Scientist: What stands out on this target is a single tyrosine in a patch crowded with lysines. The protein is an RNase E/G thioredoxin-like domain-containing protein from a marine sediment metagenome, and the binder is a three-helix minibinder. Here are the two starting sequences.

Target: MLRTSCSYCSGTGRVLSAETVSNMVLRKLEELCNTSRAEAVLLGVHPKVEENLSGAKMLLVKQLEKKGRKTIYIKSSKNIHIERIDVVAVGRLKEIKKIKQMFK

Starting binder: SALIAILLRDIEREARRLVREWRRRIRNLRRRIRVSRAHLILLRAQINQVRHLRRRAQIYARQGDLKKVKEVEDAIDNADVEFDDAIDEAEAAA

Modelled complex:
Amino acid sequence: MLRTSCSYCSGTGRVLSAETVSNMVLRKLEELCNTSRAEAVLLGVHPKVEENLSGAKMLLVKQLEKKGRKTIYIKSSKNIHIERIDVVAVGRLKEIKKIKQMFK
Amino acid sequence: SALIAILLRDIEREARRLVREWRRRIRNLRRRIRVSRAHLILLRAQINQVRHLRRRAQIYARQGDLKKVKEVEDAIDNADVEFDDAIDEAEAAA
Repeated sequence: MLRTSCSYCSGTGRVLSAETVSNMVLRKLEELCNTSRAEAVLLGVHPKVEENLSGAKMLLVKQLEKKGRKTIYIKSSKNIHIERIDVVAVGRLKEIKKIKQMFK
Repeated sequence: SALIAILLRDIEREARRLVREWRRRIRNLRRRIRVSRAHLILLRAQINQVRHLRRRAQIYARQGDLKKVKEVEDAIDNADVEFDDAIDEAEAAA
């Protein structure tokens, strides 16, 4: 077990919590905003991760959208493992809207 | 709440932008081809749908219903995709 005095590890051991994964989503989005010129991005996550993101953390997502001049879509699927963050698509806004409409 | 206010502002900005864009696209289409009355009605109905969705978002925002405000965002995105399809259909029929 990672039982050092590191509070950032949260003591979760081998299975990351939805809250931890939602923070990883925010870091992933920041990276994409800094490195990609695409108009929009669609991420796929587990429903519990989306739930964690849909409250106060969504303010940070909106801030990243503004900073990166990008539209960020986050959708969930039960078929996505809780620890997994899928970059489903990056590209033109209209194409991402179409992909989002079909996302399952 | 600050999040609902931001989402409503984004919805209103996007709705106004789409209505302006779609009116322009309908005008440009009519210059290029003879658009049937049925297709004009359908294209203009999409504009009215976005206006309706914007009004619904205002109601949901006053109610503090974050989930419903987010559903309006999705519905407006879907309407944008549907408008593109409707333009393509009007062109194909001409």

The tyrosine is Tyr73. What does the starting design do around it?

Colleague: The binder's Asp77, on helix 3, hydrogen-bonds to Tyr73 and forms salt bridges with the target's Lys97 and Lys100. Helix 1 lies alongside, with Leu3 against the target's Met58 and Leu59. All of this, structures and outcomes alike, comes from a structural model: likely, but not verified by measurement. Every mutation we discuss is in the binder.

Scientist: Take K70R with D84S, both on helix 3. What happens?

Colleague: Lys70 hydrogen-bonds to the backbone of the target's Ser54, and Asp84 forms a salt bridge with its Lys94. Predicted affinity is essentially unchanged, so the starting design stays the current lead. Arg70 only brushes Ser54 and Met58, and Ser84 just reaches Lys94. Serine has no charge to pair with lysine, so that salt bridge is probably not critical here.

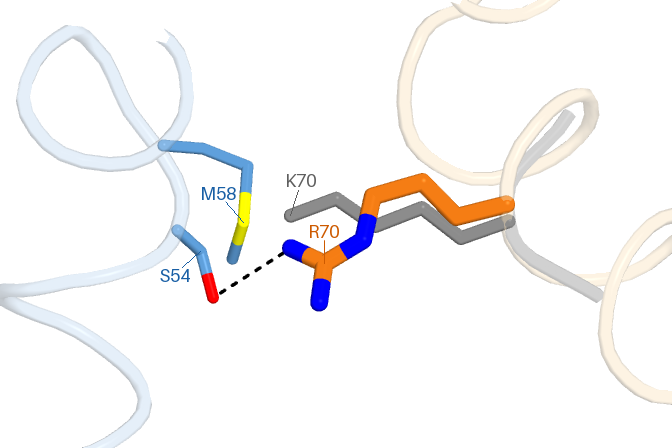
Close-up of K70R, with the old side chain in gray, the new one in orange and the target's Ser54 and Met58 in blue. These views use one predicted model apiece and draw its polar contacts as dashes; the description keeps to bonds found in a majority of the models.

Scientist: The next variant pairs R25K on helix 1 with D80P on helix 3.

Colleague: Arg25 sits near the target's Lys94, positive beside positive. Asp80 lies against Lys94 and Lys97 and forms salt bridges with both. Predicted binding is far weaker, and the lead stands. The model can't place this variant reliably, so there are no new contacts to read. R25K keeps the charge, while proline tends to disrupt helices and removes an acid, so D80P is the likelier culprit, though the pair doesn't prove it.

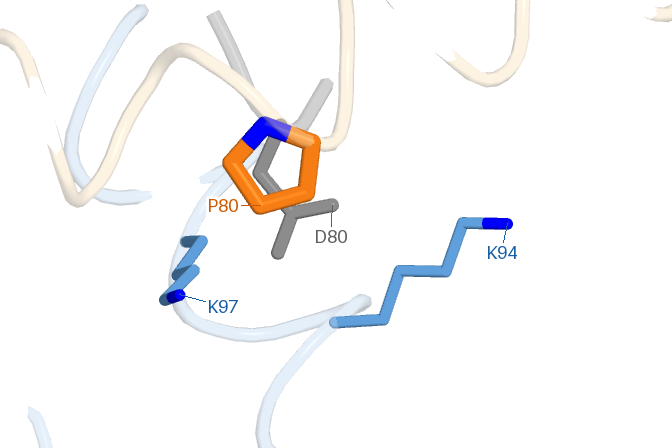
Close-up of D80P beside the target's Lys94 and Lys97.

Scientist: What about D10A alone, on helix 1?

Colleague: Asp10 forms a salt bridge with the target's Lys62, though it also sits near the like-charged Glu65. The mutation is predicted to be very harmful, and the lead is kept. Ala10 has no steady contact, and the binder's Ile6 also loses its hold on Lys62, even as Lys70 gains a hydrogen bond to Ser54. Alanine can't replace the lost charge, which probably matters more than relief from Glu65.

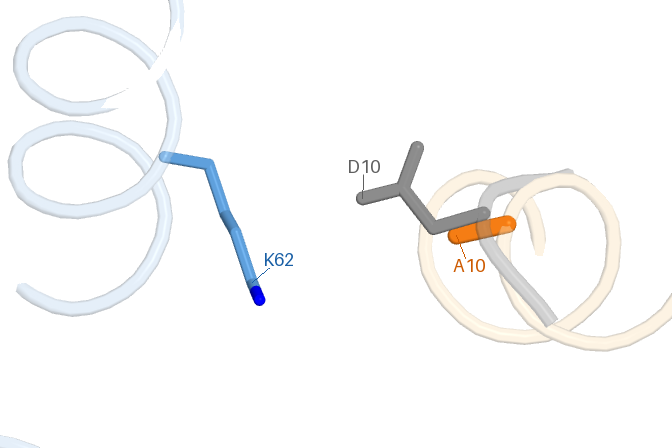
Close-up of D10A beside the target's Lys62.

Scientist: Now four together: A2Y on helix 1, and K70Y, N78Q and V81W on helix 3.

Colleague: Ala2 just touches the target's Leu59, and Lys70 holds the Ser54 backbone. Asn78 rests on Gln101, and Val81 sits among Lys97, Lys98 and Gln101. Predicted affinity drops steeply, so nothing carries forward. The predicted complex is too uncertain to show new contacts. Three of the changes bring in large aromatic rings, and crowding is a plausible cause, but no single mutation can be blamed.

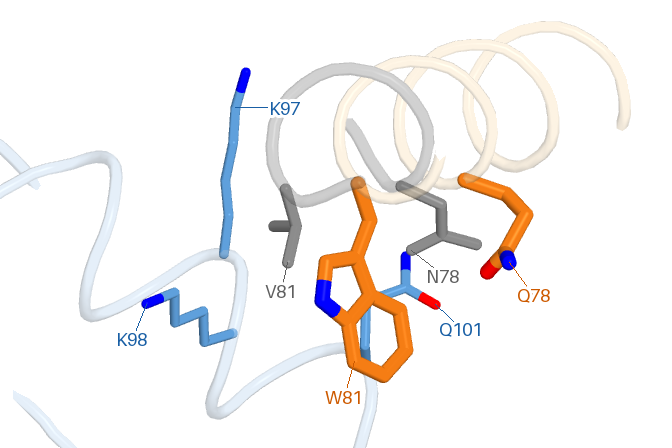
Close-up of V81W and N78Q near the target's Lys97, Lys98 and Gln101.

Scientist: And D77V, at the residue facing Tyr73?

Colleague: Asp77 combines the Tyr73 hydrogen bond with salt bridges to Lys97 and Lys100. Losing it is predicted to be severely harmful; the lead is unchanged. The model finds no dependable arrangement for the variant. Valine can neither hydrogen-bond through its side chain nor pair with lysine, which likely explains the fall.

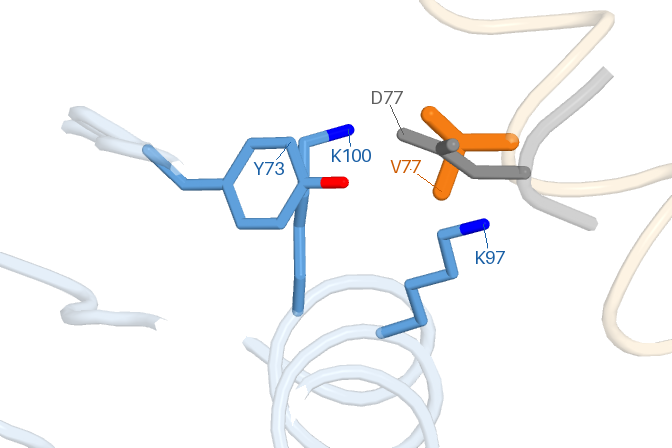
Close-up of D77V beside the target's Tyr73, Lys97 and Lys100.

Scientist: Next, L3E on helix 1, L40R on helix 2, and K67A and D80E on helix 3.

Colleague: Leu3 covers Met58 and Leu59, and Asp80 pairs with Lys94 and Lys97. Leu40 and Lys67 have no steady target contact. Predicted binding weakens greatly, and the lead remains. No trustworthy contacts emerge. D80E keeps its charge, whereas L3E puts a charge where a greasy side chain met greasy neighbours. That makes L3E a suspect, not a proven cause.

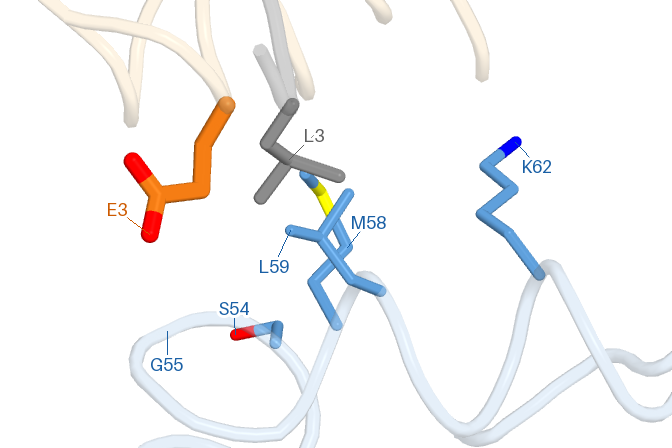
Close-up of L3E near the target's Ser54, Gly55, Met58, Leu59 and Lys62.

Scientist: Another four: D10E and R17Y on helix 1, V81I and D84Q on helix 3.

Colleague: Asp10 pairs with Lys62, Arg17 sits near the like-charged Lys97, Val81 touches Lys97, Lys98 and Gln101, and Asp84 pairs with Lys94. Predicted affinity again falls a long way, and the lead holds. The pose is unreliable, and the contacts don't explain why. D10E and V81I are both mild changes on paper, so the cause stays open.

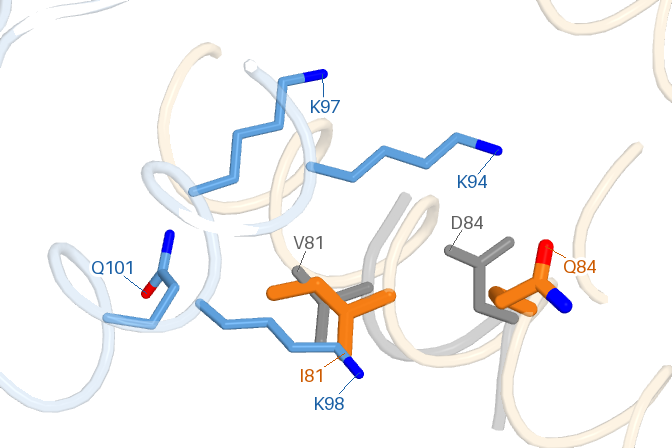
Close-up of V81I and D84Q near the target's Lys94, Lys97, Lys98 and Gln101.

Scientist: E82D is a single change on helix 3. Does one carbon matter?

Colleague: Glu82 makes only slight contact with the target's Gln101. With aspartate, predicted affinity rises clearly, and this variant becomes the current lead. Asp82 now hydrogen-bonds to Gln101. The shorter acid seems to suit this spot better, and since it is the only change, the credit is its own.

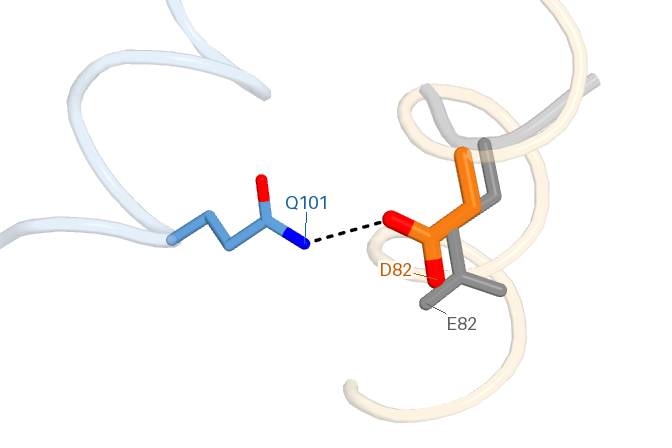
Close-up of E82D beside the target's Gln101.

Scientist: Is the same shortening, E21D on helix 1, useful too?

Colleague: Glu21 forms a salt bridge with Lys94. The swap is predicted to be harmless, with no real change, so the E82D design stays in front. Asp21 loses steady contact, probably because it is shorter, while the binder's Lys70 gains a hydrogen bond to Ser54. That gain may offset the loss.

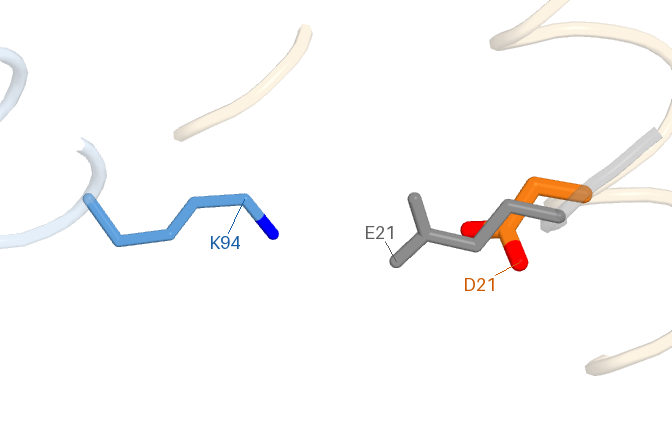
Close-up of E21D beside the target's Lys94.

Scientist: What do A2E and K70R do together?

Colleague: Ala2 just meets Leu59, and Lys70 hydrogen-bonds to the Ser54 backbone. Predicted binding is plainly stronger, and both mutations join the current lead. Glu2 now lies against Leu59, while Arg70 only skims Glu50 and Met58. The longer side chain at position 2 may help by reaching further, but the pair doesn't separate the two effects.

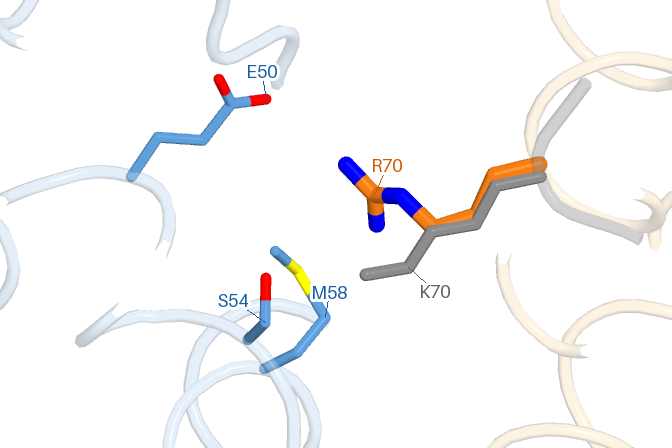
Close-up of K70R near the target's Glu50, Ser54 and Met58.

Scientist: Then D10V with E14K, both on helix 1.

Colleague: Asp10 pairs with Lys62, and Glu14 with Lys97. Together the changes are predicted to be very damaging, and the lead is retained. Neither new residue keeps a steady contact, and Asp80 loses its packing against Lys94. Two acids facing lysines are gone, one replaced by another positive charge, so lost attraction is the likely reason.

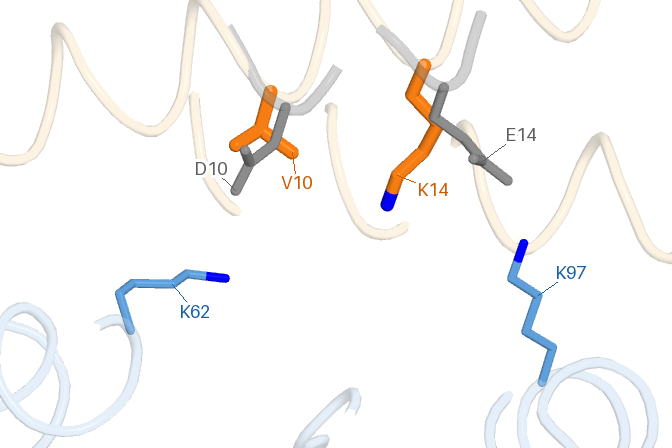
Close-up of E14K and D10V near the target's Lys62 and Lys97.

Scientist: L3E returns, this time with D74E on helix 3.

Colleague: Leu3 covers Met58 and Leu59, and Asp74 pairs with Lys100. Predicted affinity falls, though less drastically than with the last pair, and the lead stays put. Oddly, the contacts look healthy: Glu3 still touches Met58 and Leu59, Glu74 reaches both Lys75 and Lys100, and Leu7 gains Met58. Perhaps a charge sits poorly against those two greasy residues, but contacts alone don't settle it.

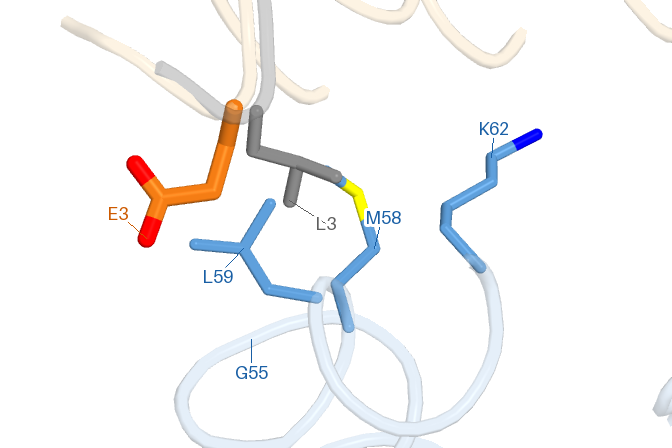
Close-up of L3E near the target's Gly55, Met58, Leu59 and Lys62.

Scientist: And I6V, D10R and E14D on helix 1, with D77Q on helix 3?

Colleague: Ile6 grazes Leu59 and Lys62, Asp10 pairs with Lys62, Glu14 with Lys97, and Asp77 holds Tyr73, Lys97 and Lys100. Predicted binding collapses, and the lead is untouched. The model offers no dependable pose. D10R sets positive against positive and D77Q gives up a charge, so either could contribute.

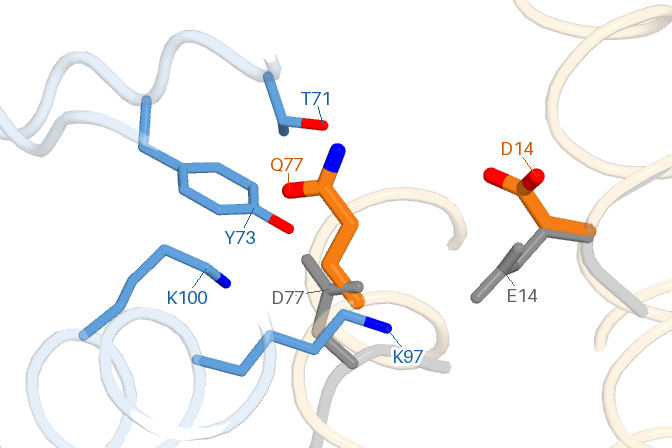
Close-up of D77Q and E14D, with the variant laid onto the earlier design's pose, near the target's Thr71, Tyr73, Lys97 and Lys100.

Scientist: Does R25Y, alone on helix 1, change anything?

Colleague: Arg25 sits near Lys94, like charge to like. Predicted affinity barely moves, so the lead continues. Tyr25 makes no steady contact, though Asp84 now packs against Lys94. Any repulsion from Arg25 probably costs little.

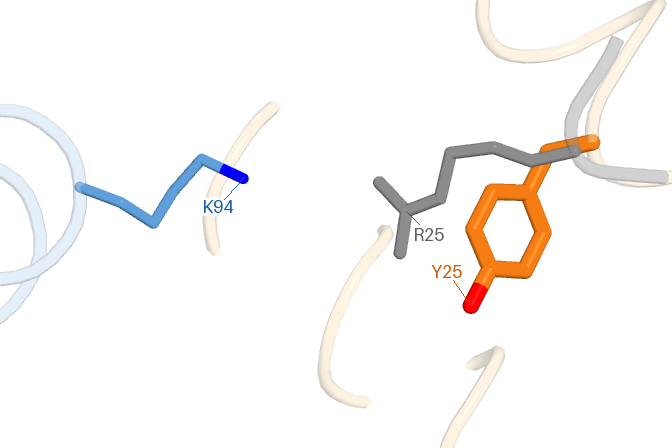
Close-up of R25Y beside the target's Lys94.

Scientist: Next come L7F and W22F on helix 1, R51K on helix 2, and N78D on helix 3.

Colleague: Leu7 rests on Lys62 and Asn78 on Gln101; Trp22 and Arg51 have no steady target contact. The set is predicted to be helpful, a clear gain, and all four mutations enter the current lead. Phe7 covers Met58 as well as Lys62, Asp78 stays on Gln101, and Asp80 loses its packing on Lys94. The larger Phe7 is a reasonable source of the gain, but its share isn't isolated.

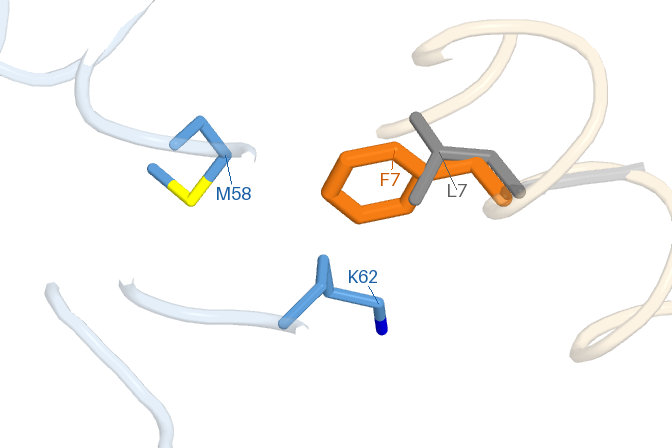
Close-up of L7F beside the target's Met58 and Lys62.

Scientist: Suppose L3E and F7E go in together.

Colleague: Leu3 covers Met58 and Leu59, and Phe7 covers Met58 and Lys62. Predicted affinity plunges, and the lead survives. Glu3 touches Gly55 and Leu59, and Glu7 even gains a salt bridge with Lys62, but Asp80 loses its packing on Lys97. Removing two greasy side chains probably costs more than the new salt bridge returns.

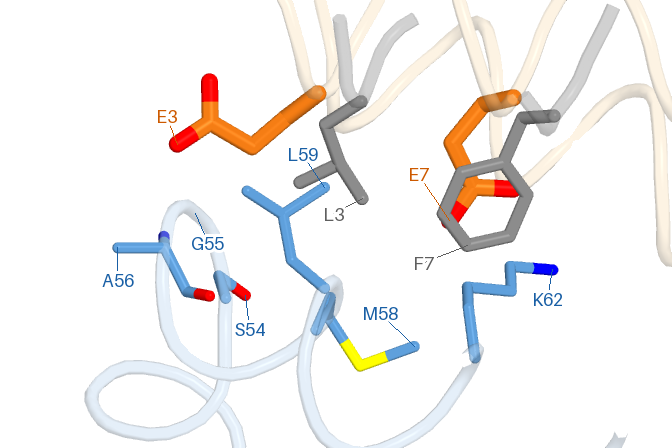
Close-up of L3E and F7E near the target's Ser54, Gly55, Ala56, Met58, Leu59 and Lys62.

Scientist: What of E73S with D80V on helix 3?

Colleague: Glu73 lightly touches Lys62, and Asp80 packs against Lys97 and pairs with it. The pair is predicted to be harmful, plainly though not catastrophically, and the lead is kept. Ser73 has no steady contact, Val80 hardly meets Lys97, and Glu2 comes away from Leu59. Valine can't form the salt bridge, a likely part of the loss.

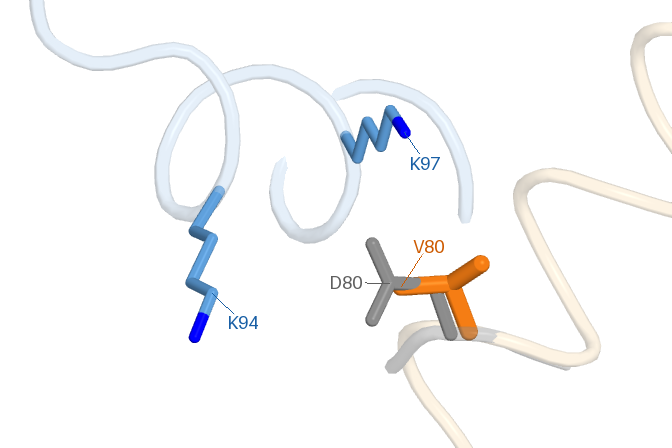
Close-up of D80V near the target's Lys94 and Lys97.

Scientist: So which design is best overall?

Colleague: The one carrying A2E, L7F, W22F, R51K, K70R, N78D and E82D. Its predicted affinity is far above the starting design's.

Best design: SELIAIFLRDIEREARRLVREFRRRIRNLRRRIRVSRAHLILLRAQINQVKHLRRRAQIYARQGDLKKVREVEDAIDDADVDFDDAIDEAEAAA

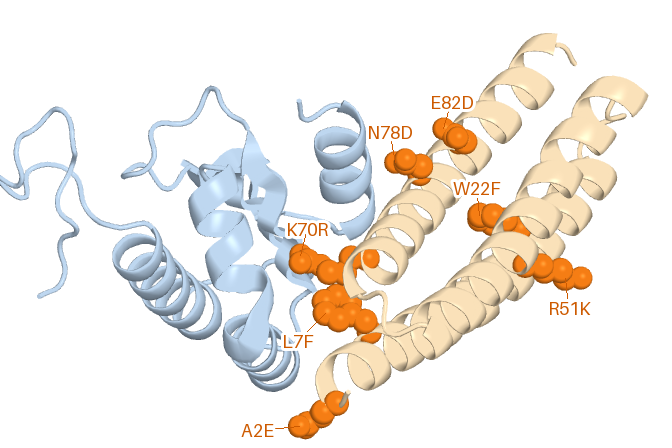
The whole final complex, target in pale blue and binder in pale orange, with the side chains that differ from the start as orange spheres.

Scientist: What does this target want from a binder?

Colleague: The predictions favor acids facing its lysines, above all at two binder positions. Asp10 meets Lys62, and Asp77 meets Tyr73, Lys97 and Lys100; removing either one alone is predicted to be very costly. Asp80, facing Lys97, also looks worth keeping, though it only ever changes in company. Near Lys94 there is more freedom: E21D and R25Y alone, and D84S alongside K70R, are all predicted to be harmless.

Scientist: And away from the lysines?

Colleague: Met58 and Leu59 favor greasy side chains: leucine at position 3 and, probably, phenylalanine at 7. Glutamate at 3 accompanies a predicted loss every time, though never alone. Gln101 favors a short acid at 82, the clearest single gain. Arginine is tolerated at 70. Avoid swapping the key acids for neutral or positive residues, and treat bulky aromatics at 2, 70 and 81 with caution, since they are tried only together.